# Designing a minibinder against DNA-3-methyladenine glycosylase I

The surface in question is a helix and its neighbouring loops on DNA-3-methyladenine glycosylase I from Bacteroidota, where hydrophobic patches lie between charged side chains. A 67-residue minibinder covers it with two helices joined by a loop.

Target sequence: MSSVIFKYKKQIETLNPLQDSCFLYDSKRWSKLNTESKKLVAVYENKVINRKDVIDAFIKYYQGEKEYLYPFILTMIWGFADTGYGTYRTNKYLSSHENKNLIEDAFGAIRDKDIEKAYKLLMKIKGLNISYVSKLLYFGTRARGYKDHALIFDIRVARSLVKLLDVDGDISGLLDITPSNKYKDFDNYNKLIHRWAKELDVAAENVEMFLFDGKF

Starting binder: MKKKKKKKKKKKKIKKQIKKLKKKLLKLMDKPIKSGGSGYFDDPDDDEFRKEFSKLWKEFIELYRKK

Backbone model:
Amino acid sequence: MSSVIFKYKKQIETLNPLQDSCFLYDSKRWSKLNTESKKLVAVYENKVINRKDVIDAFIKYYQGEKEYLYPFILTMIWGFADTGYGTYRTNKYLSSHENKNLIEDAFGAIRDKDIEKAYKLLMKIKGLNISYVSKLLYFGTRARGYKDHALIFDIRVARSLVKLLDVDGDISGLLDITPSNKYKDFDNYNKLIHRWAKELDVAAENVEMFLFDGKF
Amino acid sequence: MKKKKKKKKKKKKIKKQIKKLKKKLLKLMDKPIKSGGSGYFDDPDDDEFRKEFSKLWKEFIELYRKK
């Protein structure tokens, strides 16, 4: 019996998340972002920002070329996109020296491949939920080249996991995941998506993008 | 034969309950998506969503393990 994801293999294979998960950066939507953060991302004015750009930003940080706030800000811009409240949320996270220390320490934990520690440090930041924590972990672990890299766990992904619940199909692993802020649920989610990706012979982020799109 | 038929009927009833809970879960999850984002599980306004979701999810898992 094949897993419930297998019947979508052809749709999942065609996705290109690194390039196609993208949007056009418009500094007008981010005009109230703090000056330091605007300066860091000024090079992206009127340019498309995709997953590859954010991964490259983390690579540059780990190589010592860019400060840790550079990939953090780019993740926020990519993640909030056109929602309209990204500036407020990002300024709030960065208004605290304590939060800045938590971010830097978490990126250090990713460098050490201590993903649980990185997760727990980021979750201490008020208002930073599993959707944005998982984005930071995805980009960081992807930048480190970890084969078991983290994956984005957005509410849309969680909804798609519920849609895949099939009373008659093989839903092994799905029952161990609750869309919550608990590390155990995030860890179980990552393991499931990597298992499905292996079964389908695709990149794990292709499965994740399929679930985010929810077009099934 | 009688035991086999009774067991099959019980499993069919549980499967119907699972399908009903799935509908409830999907309906509950539509609200955060329509409000324009990731669901903001840490938002105070989402506290009732998290409580309701956890309750329904726990009930779902219990029924699924019985089928």

The binder's first helix follows the target from I155 to D168, its second crosses L175 to P179, and its loop reaches N129. Throughout, residues numbered up to 67 are the binder's, and all higher numbers are the target's.

All structures and outcomes here are computed predictions, and none has been checked by experiment. Each candidate is made from the best design so far and compared with it.

## R50Q

Problem: R50, in the second helix, makes no lasting contact with the target. What does glutamine do there?

Solution: The replacement is predicted to improve binding and is carried forward. Q50 hydrogen-bonds to the backbone of P179, and F49 settles against the same proline. A shorter, neutral amide may suit this loop better than a long, charged side chain.

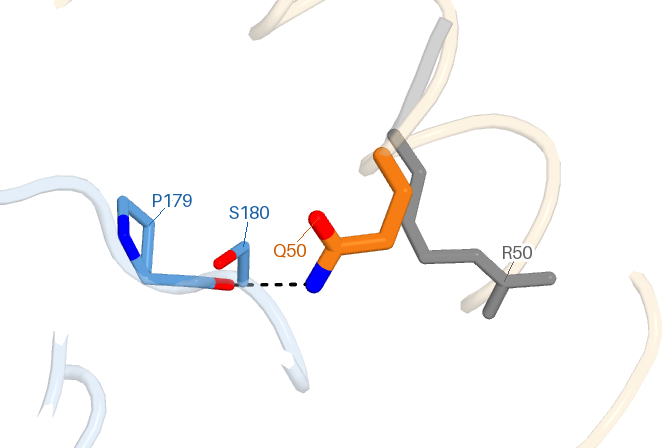
R50Q near the target's P179 and S180, with the old side chain gray, the new one orange and target residues blue. The close-ups each come from a single predicted structure, whose polar contacts are dashed; the description keeps to bonds found in a majority of the models.

## K22L, I33K, F41Y, D42E

Problem: K22 lies against V162, K163 and L165, hydrogen-bonding to the backbone of the last two. I33 covers I155, R156 and R159, while F41 and D42 graze N129. How do these four replacements fare together?

Solution: The candidate ranks about level and is not kept. L22 meets L165 and D166 without hydrogen bonds, and K33, Y41 and E42 make only glancing contacts. A new salt bridge from K19 to D166 may offset some of the losses.

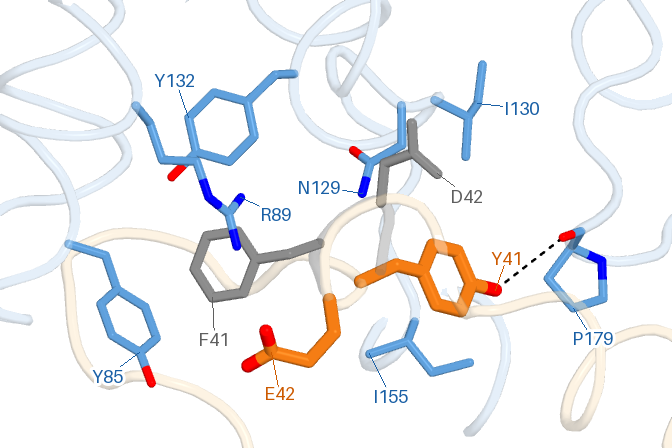
F41Y and D42E, with target residues including R89 and N129.

## F53H

Problem: In the second helix, F53 rests on T178 and P179. What happens with a smaller, more polar ring?

Solution: Histidine is expected to hurt, so F53 stays. H53 retains only P179, which F49 no longer touches. The proline probably prefers a nonpolar partner.

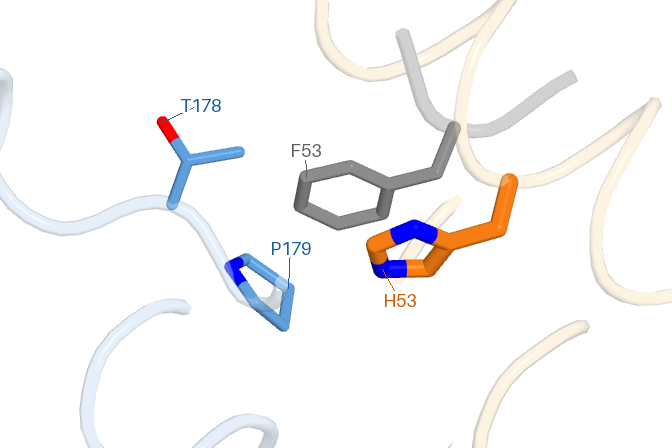
F53H beside the target's T178 and P179.

## K15S, D46H, F49Y, F53M

Problem: K15 touches V167 and pairs with D168, while D46 has no regular partner. F49 contacts I155 and P179, and F53 contacts T178 and P179. Where does this combination rank?

Solution: It ranks lower and is dropped. The binder repositions: H46 hydrogen-bonds to N181 and M53 keeps P179, but S15 and Y49 lose touch with the target. The lost salt bridge and ring contacts may contribute, though no single replacement can be blamed.

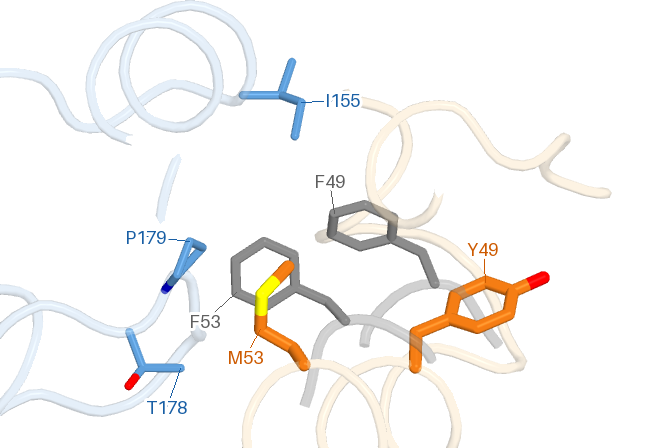
F53M and F49Y with the target's I155, T178 and P179.

## K19R, G37D, F41A, K67L

Problem: K19 leans on V167, the backbone of G37 hydrogen-bonds to R156, and F41 brushes N129. The terminal K67 touches V167 and hydrogen-bonds to its backbone. What is the net effect of replacing all four?

Solution: This candidate comes out ahead in the prediction, and all four are carried forward. R19 keeps V167 and adds a salt bridge to D168, whereas D37, A41 and L67 have little or no target contact. The new charge pair is a plausible cause, but the credit belongs to the group.

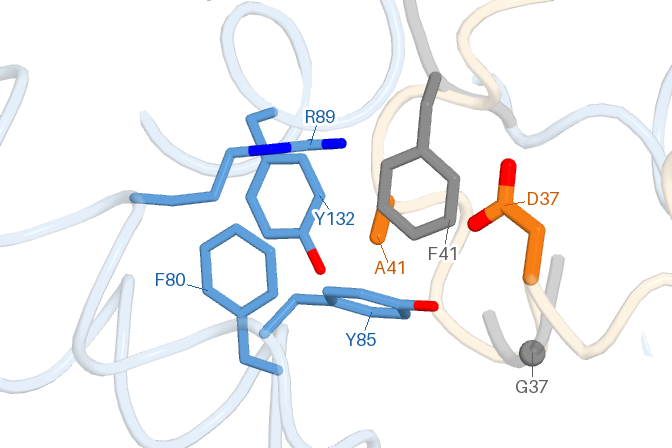
F41A and G37D near the target's F80, Y85, R89 and Y132, with the old binder laid onto the new pose.

## F49Y

Problem: F49 sits against I155 and P179. What does adding a hydroxyl do when nothing else is replaced?

Solution: The result is a better predicted binder and becomes the best design so far. Y49 only skims I155, but the binder moves, bringing Y40 onto I130 and P179 and letting S38 hydrogen-bond to N129. Q50 loses its bond to P179. The benefit seems indirect, arising from a better-seated loop, and may depend on the surrounding sequence, since the earlier combination containing Y49 ranked lower.

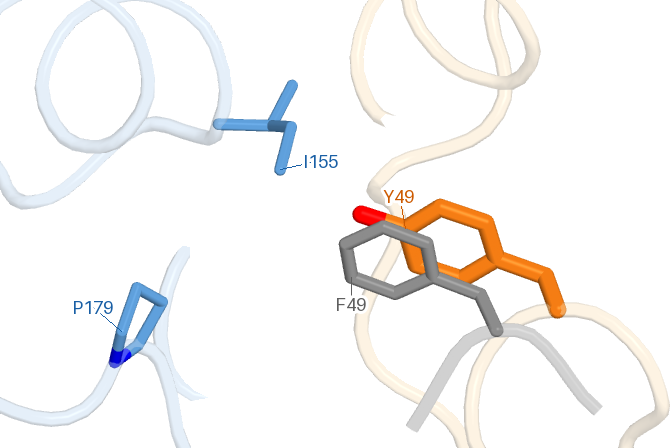
F49Y with the target's I155 and P179.

## K22P, M29V, F60H, L67S

Problem: K22 bonds to the backbone of K163 and L165, and M29 spans A158, R159 and V162. F60 covers L165, and L67 grazes V167. How does the interface respond to these replacements?

Solution: The candidate ranks far lower and is discarded. It cannot be placed reliably on the target, so its contacts are unknown. Proline may disrupt the first helix and cannot make lysine's hydrogen bonds, but the other replacements could also contribute.

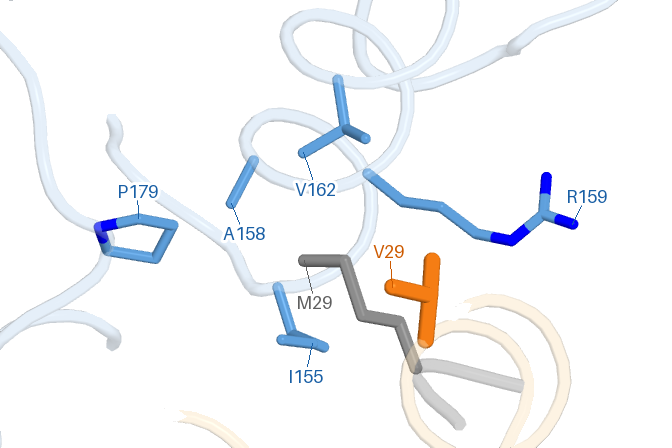
M29V near the target's A158, R159 and V162, with the variant laid onto the earlier design's pose.

## F53H

Problem: With the binder in its new position, F53 contacts only P179. How does histidine compare in this setting?

Solution: It is again predicted to impair binding, and F53 remains. H53 still reaches P179, while W57 trades V162 for L165 and L175. The repeated result suggests that the ring's hydrophobic character matters as well as its reach.

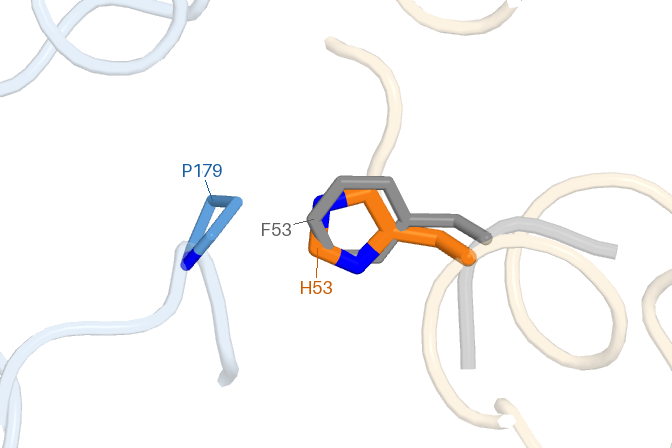
F53H beside the target's P179.

## M29V

Problem: M29 extends from the first helix over A158, R159 and V162. What does valine do on its own?

Solution: It makes a much poorer predicted binder and is not kept. V29 touches R159, V162 and K163, with a backbone hydrogen bond to R159, but misses A158. The binder slides, breaking the R19–D168 salt bridge and the hydrogen bonds from K22 to K163 and L26 to R159. Methionine's long, unbranched side chain probably holds the helices in register.

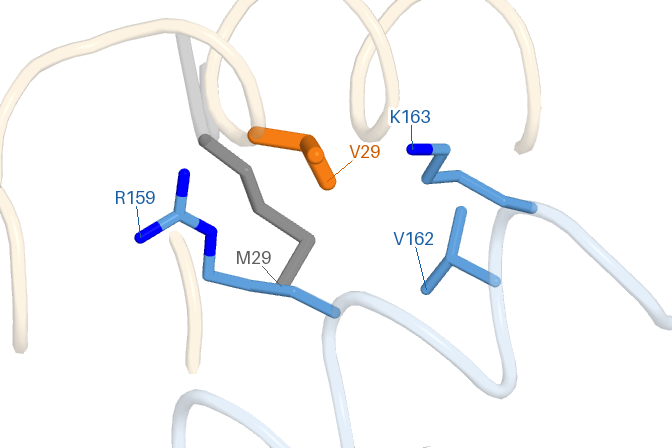
M29V with the target's R159, V162 and K163, the old binder laid onto the new pose.

## W57M

Problem: W57 contacts V162, T178 and P179 and hydrogen-bonds to T178. What follows if methionine takes its place?

Solution: The candidate falls far behind in the prediction, so W57 stays. M57 turns to L165 and L175, and the binder's loop loses hydrogen bonds to G127 and N181. Methionine lacks both the broad ring and its NH donor, which likely anchor the second helix.

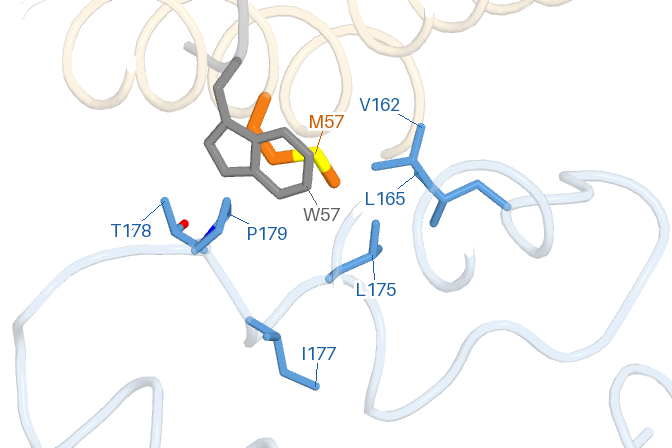
W57M among target residues including V162, L165, L175 and T178.

## K15L, M29L, Y40L, F60L

Problem: K15 pairs with D168, M29 lies over A158, R159 and V162, and F60 meets L165. Y40 contacts N129, I130, S131, I155, P179 and S180. What happens when all four become leucine?

Solution: This is expected to hurt badly, and none is kept. In a changed orientation, L15 leaves the target, L29 moves to I155 and R159, L60 retains L165, and L40 merely brushes Y85. Losing tyrosine's wide footprint is a likely factor, though it is not tested alone.

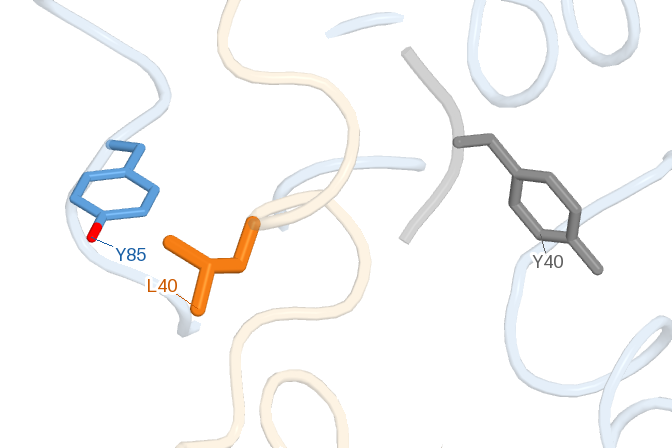
Y40L near the target's Y85, with the old binder laid onto the new pose.

## I61T

Problem: I61, late in the second helix, rests against L175. How much does a smaller, polar side chain change?

Solution: Predicted binding is essentially unchanged, and I61 is retained. T61 only just reaches L175, suggesting that this peripheral contact contributes little.

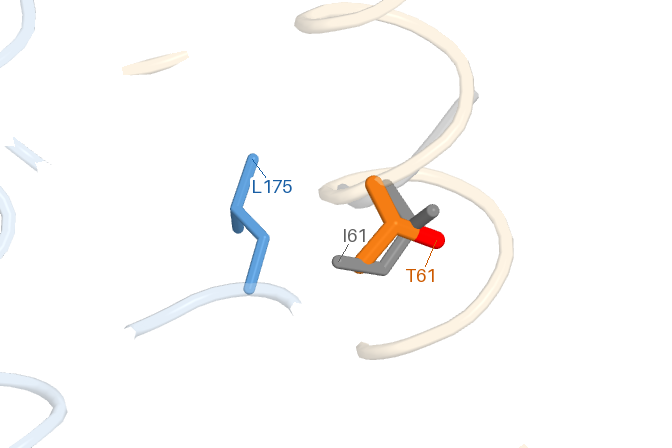
I61T beside the target's L175.

## K15L, K22L, I33L, S38T

Problem: K15 pairs with D168, K22 bonds to the backbone of K163 and L165, I33 covers I155, R156 and R159, and S38 bonds to N129. How does this set compare?

Solution: It ranks much lower and is set aside. The binder shifts, L15 disengages, L22 meets L165 and D166, and L33 and T38 touch only R156. Both salt bridges to D168 disappear. Because K22L also appeared in a level candidate, the combined loss of polar contacts is a likelier explanation than that replacement alone.

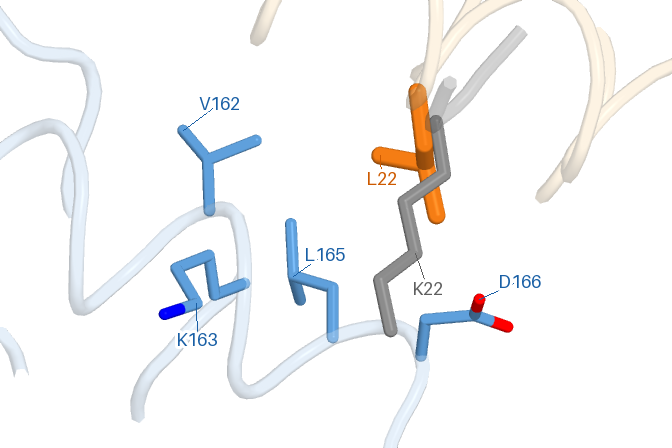
K22L with the target's V162, K163, L165 and D166.

## Y64I

Problem: Y64 lies across V167, I171 and L175. What difference does removing the aromatic ring make?

Solution: The prediction hardly moves, and Y64 stays. I64 keeps V167 and L175, while L67 closes in on V167. An aliphatic side chain appears sufficient for this patch.

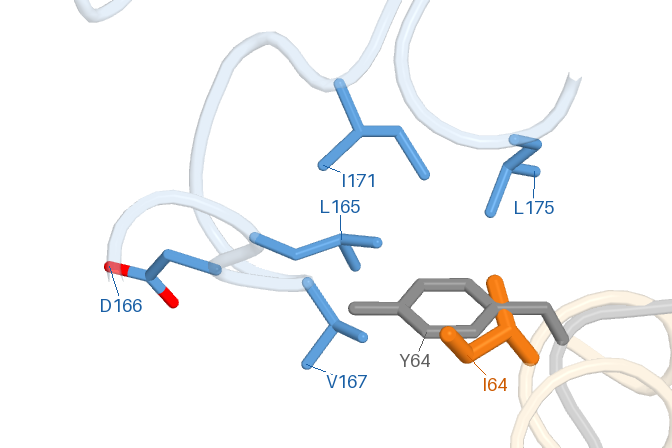
Y64I near target residues including V167, I171 and L175.

## E62D

Problem: E62, in the second helix, has no consistent target partner. What does shortening it do?

Solution: The two designs rank about equally, so E62 remains. D62 keeps the charge and also stays clear of the target, which probably explains the tie.

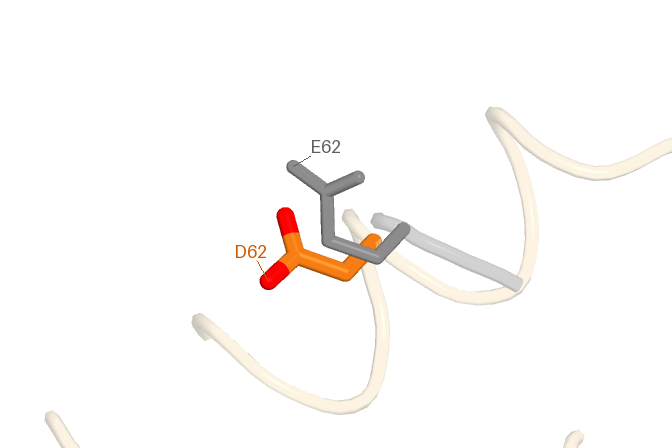
E62D, with no target residue close enough to be drawn.

## G36V

Problem: G36, in the binder's loop, lightly touches Y85. What is the effect of giving it a branched side chain?

Solution: Valine is predicted to impair binding and is not adopted. V36 finds no stable partner, S38 loses its bond to N129, and Y40 loses side-chain contact with N129 and S131. Glycine's flexibility may be what lets the loop settle.

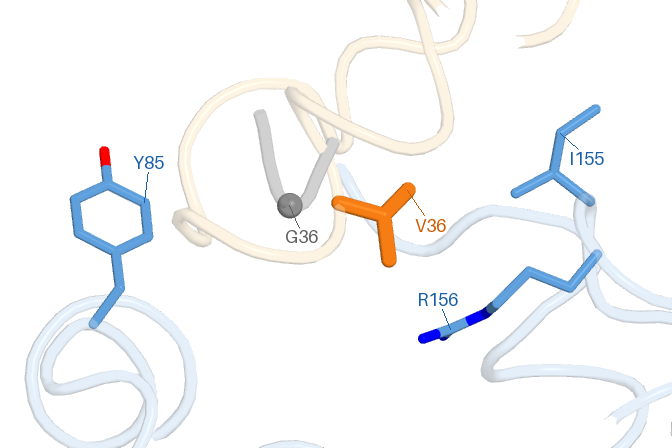
G36V with the target's Y85, I155 and R156.

## L25V, L26H, D30N, Y49F

Problem: L25 grazes V162, and Y49 grazes I155. L26 covers R159, V162 and K163, and D30 forms a salt bridge with R159. What do these replacements yield?

Solution: The candidate is a far poorer predicted binder, with no trustworthy placement, and is discarded. It makes a hydrophobic contact polar, removes the charge facing R159 and undoes F49Y. Any of these could matter, and their effects cannot be separated.

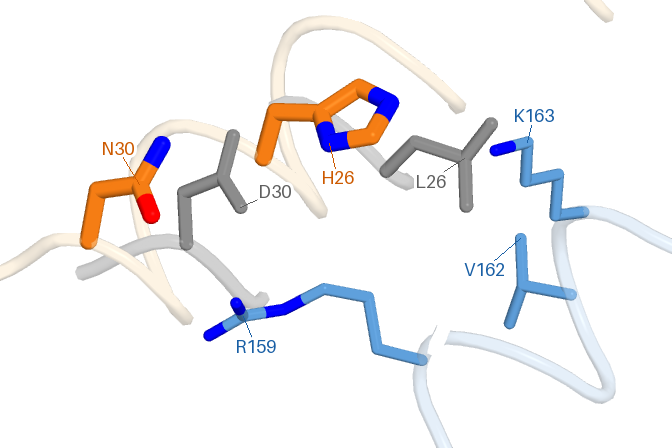
L26H and D30N with the target's R159, V162 and K163.

## What the predictions favor

The best design overall carries K19R, G37D, F41A, F49Y, R50Q and K67L. It ranks far above the start, and its interface is predicted with confidence.

Final binder: MKKKKKKKKKKKKIKKQIRKLKKKLLKLMDKPIKSGDSGYADDPDDDEYQKEFSKLWKEFIELYRKL

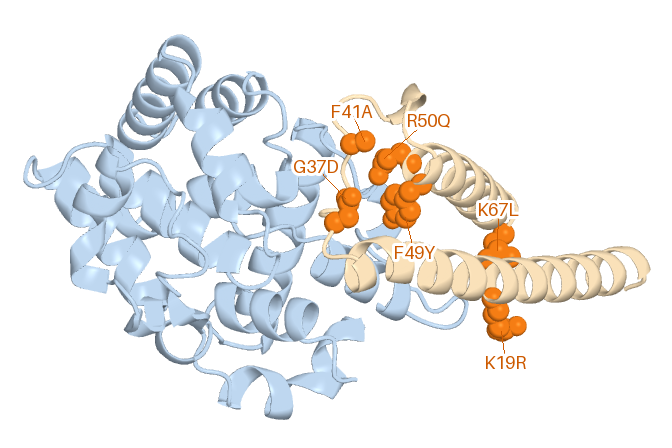
The final complex, with the target pale blue, the binder pale orange and side chains that differ from the start as orange spheres.

The predictions favor a long, unbranched M29 over A158, R159 and V162, a tryptophan at 57 that hydrogen-bonds to T178, and a nonpolar F53 against P179. Tyrosine at 49 and glycine at 36 appear to help seat the loop, with Y40 between I130 and P179 and S38 at N129. Single replacements support the choices at 29, 36, 49, 53 and 57.

Less directly, they favor positive side chains at 15 and 19 facing D168, K22 bonding to the target's backbone, a hydrophobic L26 at V162, and an acidic D30 facing R159. Positions 61, 62 and 64 tolerate the replacements tried. The changes to avoid are shrinking M29 or W57, making F53 polar, adding bulk at G36, and removing several polar contacts at once.